# Mutating a minibinder against a bacterial ParA family protein

The starting design is a 71-residue minibinder that lies along a strand and a neighbouring helix of its target, a bacterial ParA family protein.

Target sequence: MTKIVSFINLKGGVGKTTTAVNIAAALAEDGERVLVIDLDPQTNATVSLISQNEWQDCRDNGQTLFHLFNDMLEVLSEFNIVESIYFDAGGIEGLDLLPSSMFLVDIQDSIPDMDNKAYVSHVDVLGNAIEDIKDDYDYIIIDCPPNLGAITLNGINISDCYVVPTVPDILSKIGISLIL

Starting design: SIQKLYIRFMKLNVIIILPKKEGEPVPEDKKERFRELKRRLKKHGIKVTVKVVNDNEAIYDNGKYDFDALQ

The predicted pose of the binder on its target:
Amino acid sequence: MTKIVSFINLKGGVGKTTTAVNIAAALAEDGERVLVIDLDPQTNATVSLISQNEWQDCRDNGQTLFHLFNDMLEVLSEFNIVESIYFDAGGIEGLDLLPSSMFLVDIQDSIPDMDNKAYVSHVDVLGNAIEDIKDDYDYIIIDCPPNLGAITLNGINISDCYVVPTVPDILSKIGISLIL
Amino acid sequence: SIQKLYIRFMKLNVIIILPKKEGEPVPEDKKERFRELKRRLKKHGIKVTVKVVNDNEAIYDNGKYDFDALQ
């Protein structure tokens, strides 16, 4: 059964996206089928996993999470879930990516308005979009924005658990500074 | 290729927040699946703490994340 896991921040958070991507890679190295969903308008997971040229192609072809939400807001049909999955991202077999776009920042405040127009609540857009492909994966790792807005709620709403990166137990500010 | 150069050999610490319905136990099959995830992450050097919380306490306390309630 697919495990859906949202990565969220603590106050003063450390390395949320880096931790999410490293955990996804570790699971894929173990032979699990992993999908990373980059919900963050800052796109850090996306740019860590695919090249600028590959990402530009995704944007040009309507293959980002911006296009998913924008289709619902503008009543368009540009986004196709199967065509938007970037397979073996970062050259890692079994680690797939559903990329983000910075244009999410332009629509994030408008997403709740779709409840006036659509049959589907604005927090169910992602869950509905992935329903047909989620069983292809052992893990779905969602890298959430650093806020509790409509985009984050789409990730949280479908997640079985949440993961919060923390400071290492043996962390000494002095020891870490000398290494860095 | 992935951030291996950035945190490759550092010990990562994570808290897995496992929500449940108030008044109901976590199903045993769900507990076993997350025990397996914990084992896999620990094999890769990741320190994992699992916290079970009620749904309404993890996400909606005062309208934002309130992780002090995890202590």

All structures and binding effects described here are computed, and none is measured.

The binder's first strand pairs with a target strand, with Asn13, Ile15 and Ile17 making backbone hydrogen bonds to target Thr166, Val164 and Tyr162, respectively. On the binder's second helix, Arg33 and Leu37 rest against target Lys3, Leu27 and Tyr139, while Arg40, Lys43 and His44 gather around target Asp30. Near the binder's C-terminus, Tyr65 and Phe67 cover a hydrophobic patch around target Ile8.

## Variant 1: p.Ile7Gln

The mutation p.Ile7Gln is predicted to diminish binding. Ile7, in the binder's first helix, only grazes target Asn22, and glutamine finds no lasting partner as the pose shifts. A nonpolar side chain may suit this spot better, though so faint a contact explains little.

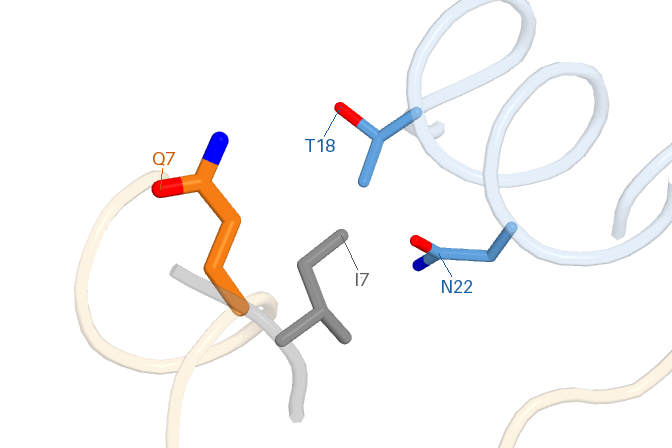
The p.Ile7Gln site near target Thr18 and Asn22, with the old side chain gray, the new one orange and target residues blue. Each close-up shows one of several predicted models, with close polar atoms joined by dashes; only those that persist from model to model count as bonds in the text.

## Variant 2: p.Leu12Tyr + p.Lys43Arg

With p.Leu12Tyr + p.Lys43Arg, the modelled interface is about as good as before. Binder loop residue Leu12 hardly reaches target Thr19, whereas tyrosine lies against Thr19 and Asn22 and hydrogen-bonds to the latter. In the binder's second helix, Arg43 fails to keep lysine's salt bridge to target Asp30. Gain and loss may cancel, and the starting design stays.

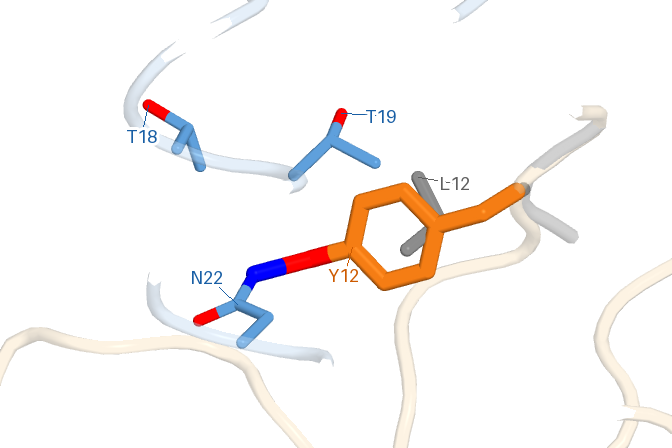
The p.Leu12Tyr site with target Thr18, Thr19 and Asn22.

## Variant 3: p.Gln3His + p.Lys43Asn

The variant carrying p.Gln3His + p.Lys43Asn is expected to be a stronger binder. In the binder's first helix, Gln3 only brushes target Asn22 and Ser48. Histidine hydrogen-bonds to Asn22 and sets its ring against target Ala25 and Ile92, a good use of a side chain that is both flat and polar.

Binder Asn43 gives up the salt bridge to target Asp30, and Tyr65 loses some packing in the shifted pose. Histidine is the likelier source of the gain, but it is not tested alone. Both mutations are carried forward.

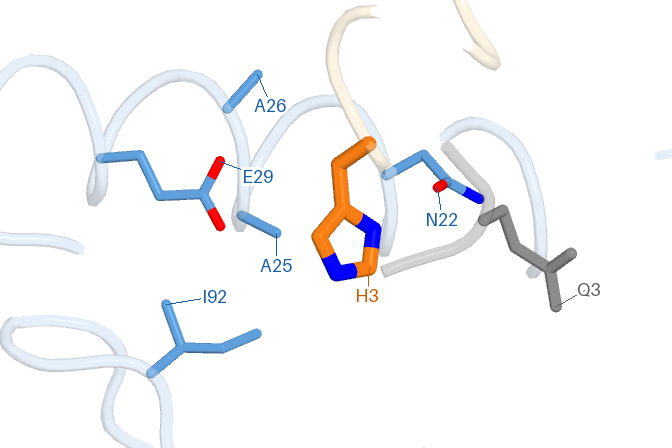
The p.Gln3His site, with the old binder laid onto the new pose, beside target Asn22, Ala25, Ala26, Glu29 and Ile92.

## Variant 4: p.His3Gln + p.Ile15Thr

The modelled interface deteriorates with p.His3Gln + p.Ile15Thr. Restoring the binder's glutamine removes the contacts with target Asn22, Ala25 and Ile92, and nearby binder Tyr6 leaves target Thr18. On the binder strand, Thr15 keeps the backbone bond to target Val164 but loses isoleucine's packing on Thr166. This fits a useful role for His3, although either mutation could contribute, and neither is kept.

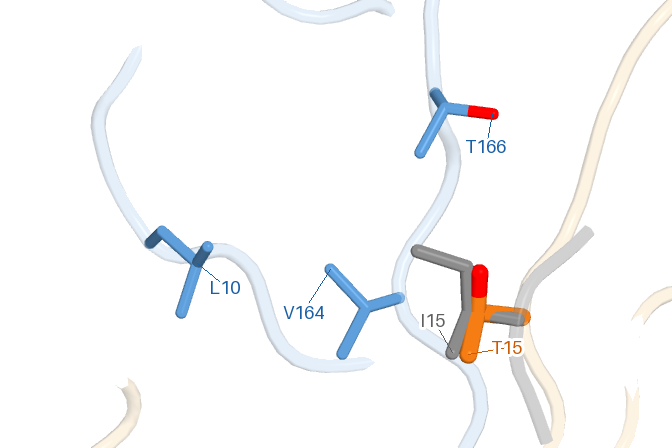
The p.Ile15Thr site with target Leu10, Val164 and Thr166.

## Variant 5: p.Leu37Phe

On its own, p.Leu37Phe is predicted to boost binding. In the best design so far, Leu37 of the binder's second helix touches target Val5 and Tyr139. Phenylalanine keeps these partners and extends to Cys161 and Val163. The larger ring probably fills this hydrophobic surface of the target's sheet more completely, and Phe37 is retained.

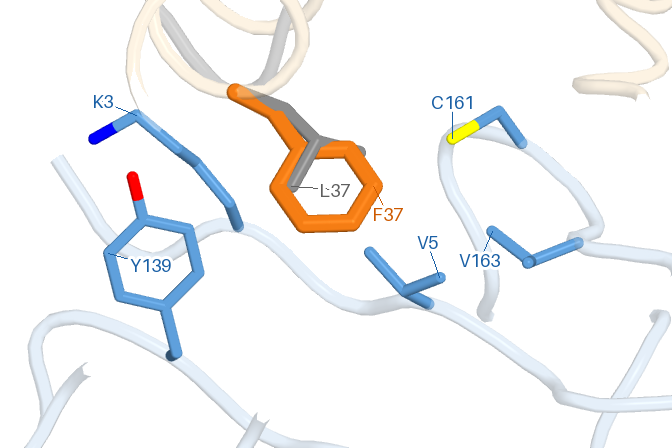
The p.Leu37Phe site with target Lys3, Val5, Tyr139, Cys161 and Val163.

## Variant 6: p.Ile15Ser + p.Asp55Glu

Combining p.Ile15Ser + p.Asp55Glu leaves predicted binding essentially unchanged. Binder Ser15 preserves the backbone bond to target Val164 while dropping the packing on Thr166. Binder loop position 55 has no persistent target contact with either acidic residue, and Tyr65 regains its contact with target Leu148. The pair is not adopted.

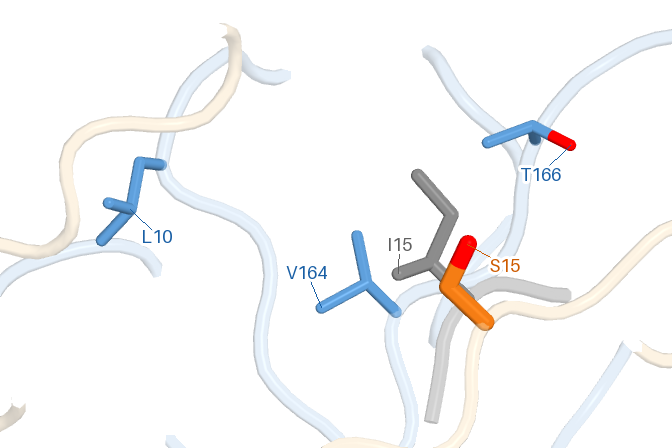
The p.Ile15Ser site alongside target Leu10, Val164 and Thr166.

## Variant 7: p.Arg33Gln

The p.Arg33Gln variant is expected to be a much weaker binder. Arg33, in the binder's second helix, lies along target Met1 and Lys3 and forms a salt bridge with Asp160. The shorter, neutral glutamine retains only the Lys3 contact. As the pose shifts, binder Lys30 also loses its packing on target Asp160, and Phe37 on Val163. The charge pair appears to anchor this helix, so Arg33 stays.

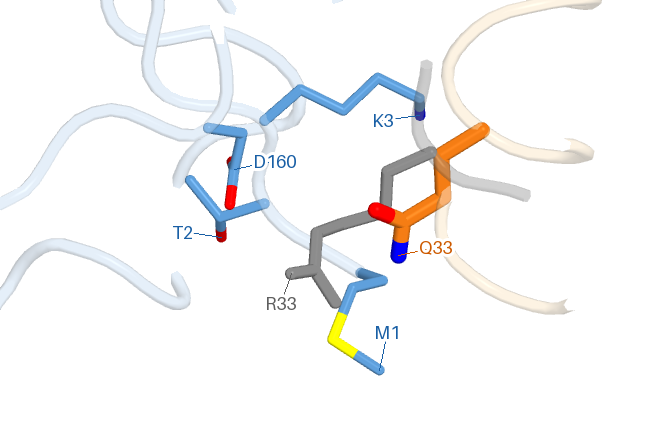
The p.Arg33Gln site with target Met1, Thr2, Lys3 and Asp160.

## Variant 8: p.Ile15Ser

Taken alone, p.Ile15Ser makes little difference to the modelled interface. The binder again loses side-chain packing on target Thr166 and holds its backbone bond to Val164. This position seems to work mainly through its backbone, which also points to the loss of His3 as the likelier problem in variant 4. Ile15 remains.

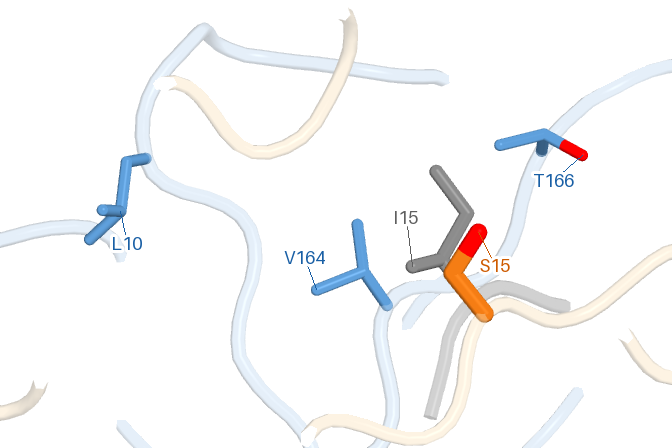
The p.Ile15Ser mutation near target Leu10, Val164 and Thr166.

## Variant 9: p.Lys11His + p.Lys30Arg

Predicted binding holds roughly steady with p.Lys11His + p.Lys30Arg. Binder loop position 11 only skims target Pro168 as either residue. In the binder's second helix, Arg30 behaves like lysine, resting on target Asp160 and hydrogen-bonding to its backbone. Added packing by binder Phe9 and Phe34 brings no clear benefit, and neither mutation is kept.

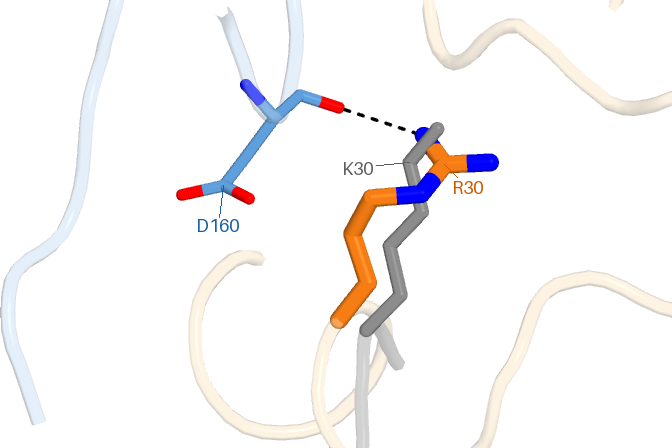
The p.Lys30Arg site with target Asp160.

## Variant 10: p.Lys30Asn + p.Arg33Val

Together, p.Lys30Asn + p.Arg33Val are predicted to diminish binding sharply. Binder Asn30 scarcely reaches target Asp160 and loses the hydrogen bond to its backbone. Val33 still touches target Lys3, but loses Met1 and cannot form the Asp160 salt bridge. Since replacing Arg33 with a neutral residue is already costly alone, the share due to Asn30 is unclear. Both basic residues stay.

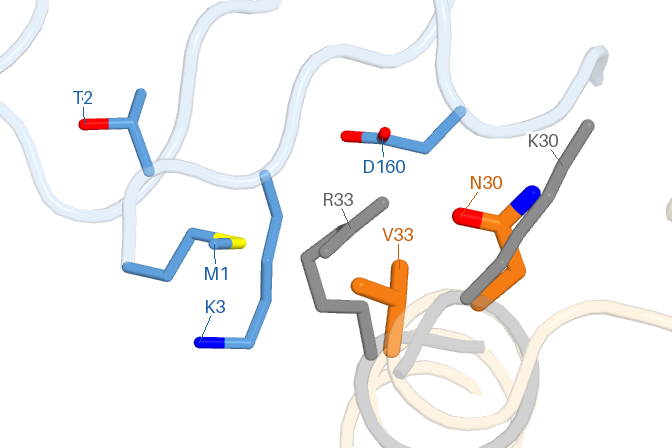
The p.Lys30Asn and p.Arg33Val sites with target Met1, Thr2, Lys3 and Asp160.

## Variant 11: p.Ile15Thr + p.Ile16Ser

For p.Ile15Thr + p.Ile16Ser, the modelled interface deteriorates severely. No reliable pose emerges, so the new contacts cannot be described. In the best design so far, binder Ile15 pairs with target Val164 and Ile16 rests on Cys161. Because position 15 tolerates serine, the loss of hydrophobic, strand-favoring Ile16 is the stronger suspect, though it is not isolated. The pair is discarded.

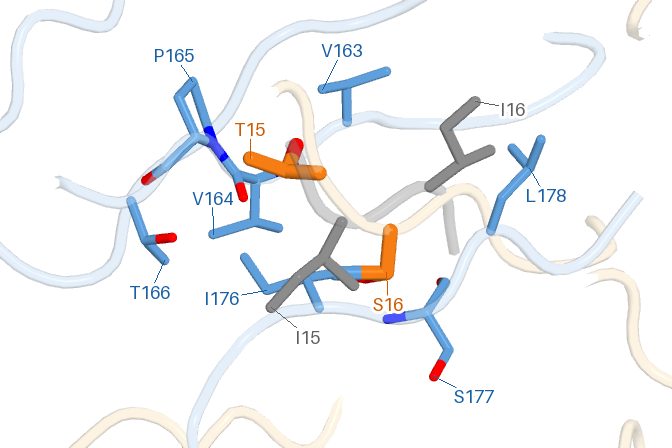
The p.Ile15Thr and p.Ile16Ser sites with target Val163 through Thr166 and Ile176 through Leu178.

## Variant 12: p.Tyr6Arg + p.Arg33Lys

The p.Tyr6Arg + p.Arg33Lys variant is expected to bind about as well as the best design so far. In the binder's first helix, tyrosine's packing on target Thr18 and Asn22 gives way to glancing arginine contacts with Glu29 and Ile92. Binder Lys33 preserves the Met1 and Lys3 contacts and the Asp160 salt bridge, and adds a hydrogen bond to the backbone of target Thr2. This suggests that position 33 needs a long, positive side chain, with either kind serving. The variant is not carried forward.

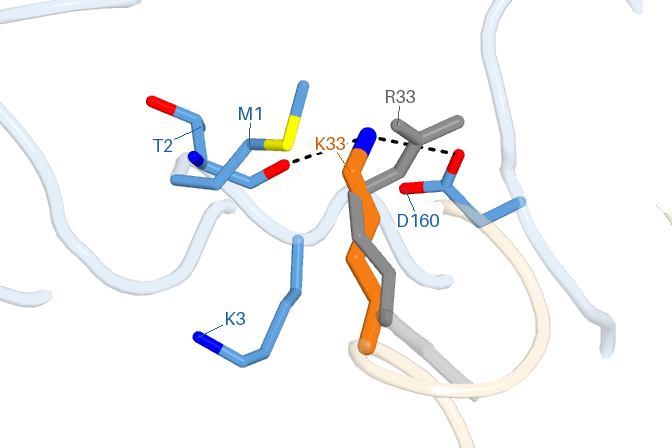
The p.Arg33Lys site with target Met1, Thr2, Lys3 and Asp160.

## Variant 13: p.Ile7Tyr + p.Lys30Leu

Introducing p.Ile7Tyr + p.Lys30Leu is predicted to diminish binding greatly. The variant has no dependable pose. In the best design so far, binder Ile7 sits against target Asn22 and Ile23, where tyrosine may be too bulky. Leucine's side chain also cannot supply the hydrogen bond from binder Lys30 to the target Asp160 backbone. The two effects cannot be separated, and both mutations are dropped.

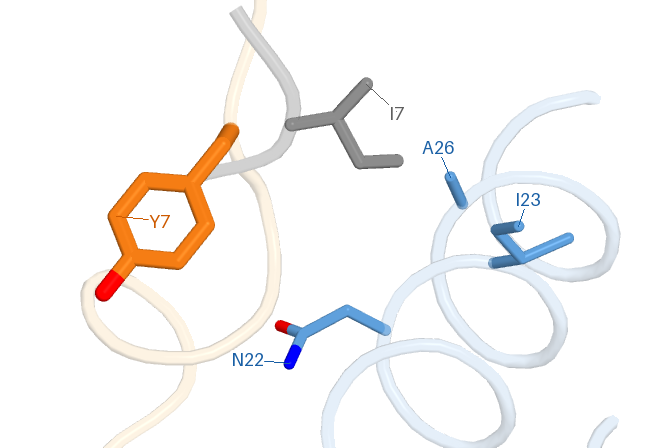
The p.Ile7Tyr site, with the variant laid onto the earlier design's pose, beside target Asn22, Ile23 and Ala26.

## Variant 14: p.His44Lys + p.Leu70Ile

A weaker binder is expected from p.His44Lys + p.Leu70Ile. In the binder's second helix, histidine's hydrogen bond to target Asp30 becomes a lysine salt bridge, with added packing on Ala26. Near the binder's C-terminus, Ile70 reaches target Leu10, whereas leucine has no stable contact. These apparent gains do not explain the outcome, and the pair is set aside.

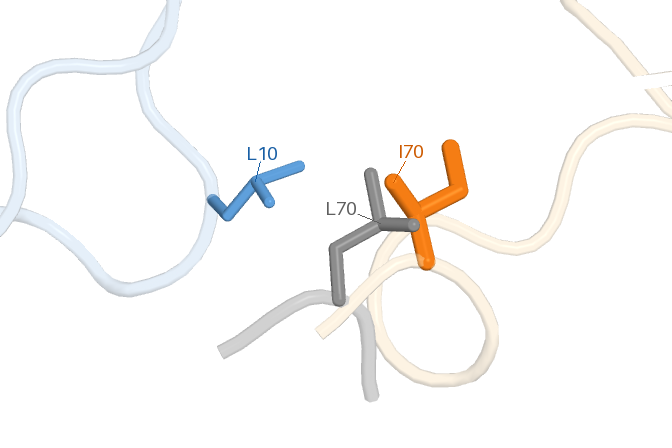
The p.Leu70Ile site, with the old binder laid onto the new pose, beside target Leu10.

## Variant 15: p.Asn13Glu + p.Phe34Val

The modelled interface improves with p.Asn13Glu + p.Phe34Val. On the binder strand, Glu13 keeps the backbone pairing with target Thr166 and packs against Pro168. However, it loses asparagine's hydrogen bond to the Val167 backbone and brings a negative charge near Asp169.

In the binder's second helix, Phe34 has by now no consistent target contact, whereas the smaller valine settles against target Asp160 and Cys161. Binder Tyr65 gains contact with target Leu148, and Lys30 loses its hydrogen bond to the Asp160 backbone. A closer fit at position 34 is a plausible cause, but neither mutation is isolated. Both are kept.

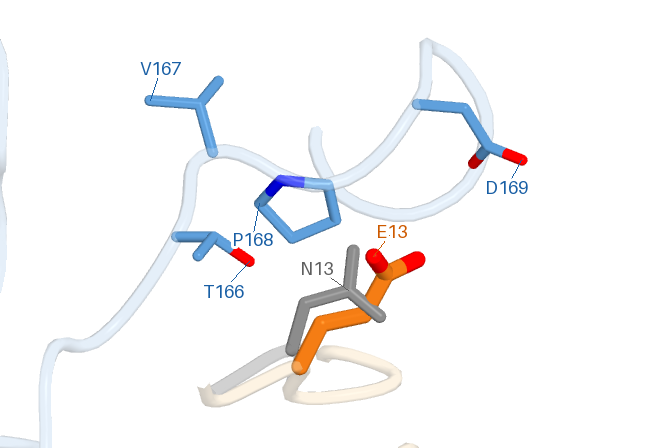
The p.Asn13Glu site with target Thr166, Val167, Pro168 and Asp169.

## The final design

The best design overall carries p.Gln3His + p.Asn13Glu + p.Phe34Val + p.Leu37Phe + p.Lys43Asn. It is expected to be a much stronger binder than the starting design, and its interface is predicted with confidence.

Final design: SIHKLYIRFMKLEVIIILPKKEGEPVPEDKKERVREFKRRLKNHGIKVTVKVVNDNEAIYDNGKYDFDALQ

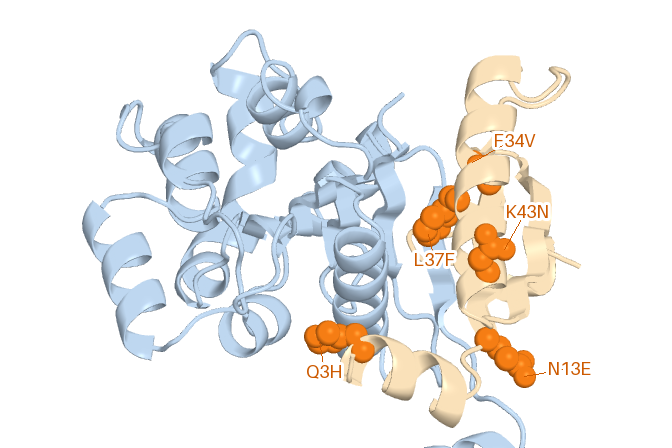
The whole final complex, with the target pale blue, the binder pale orange and side chains that differ from the start shown as orange spheres.

## What this target wants from a binder

The predictions favor a binder strand that pairs through positions 13, 15 and 17 with target Thr166, Val164 and Tyr162. Position 15 can be as small as serine, while position 16 probably needs to stay hydrophobic against target Cys161.

The clearest preferences lie in the binder's second helix: arginine or lysine at position 33 to meet target Asp160, and phenylalanine at 37 to cover target Val5, Tyr139, Cys161 and Val163. Evidence from paired mutations also supports histidine at binder position 3, against target Asn22, Ala25 and Ile92, and compact valine at 34. Binder Arg40 and His44 engage target Asp30 in the final model, where the salt bridge from position 43 appears dispensable.

The predictions argue against a shorter, neutral side chain at binder position 33, glutamine in place of Ile7, and making positions 15 and 16 polar together. With less certainty, they also favor avoiding a bulky ring at position 7 and keeping a long, basic residue at binder position 30.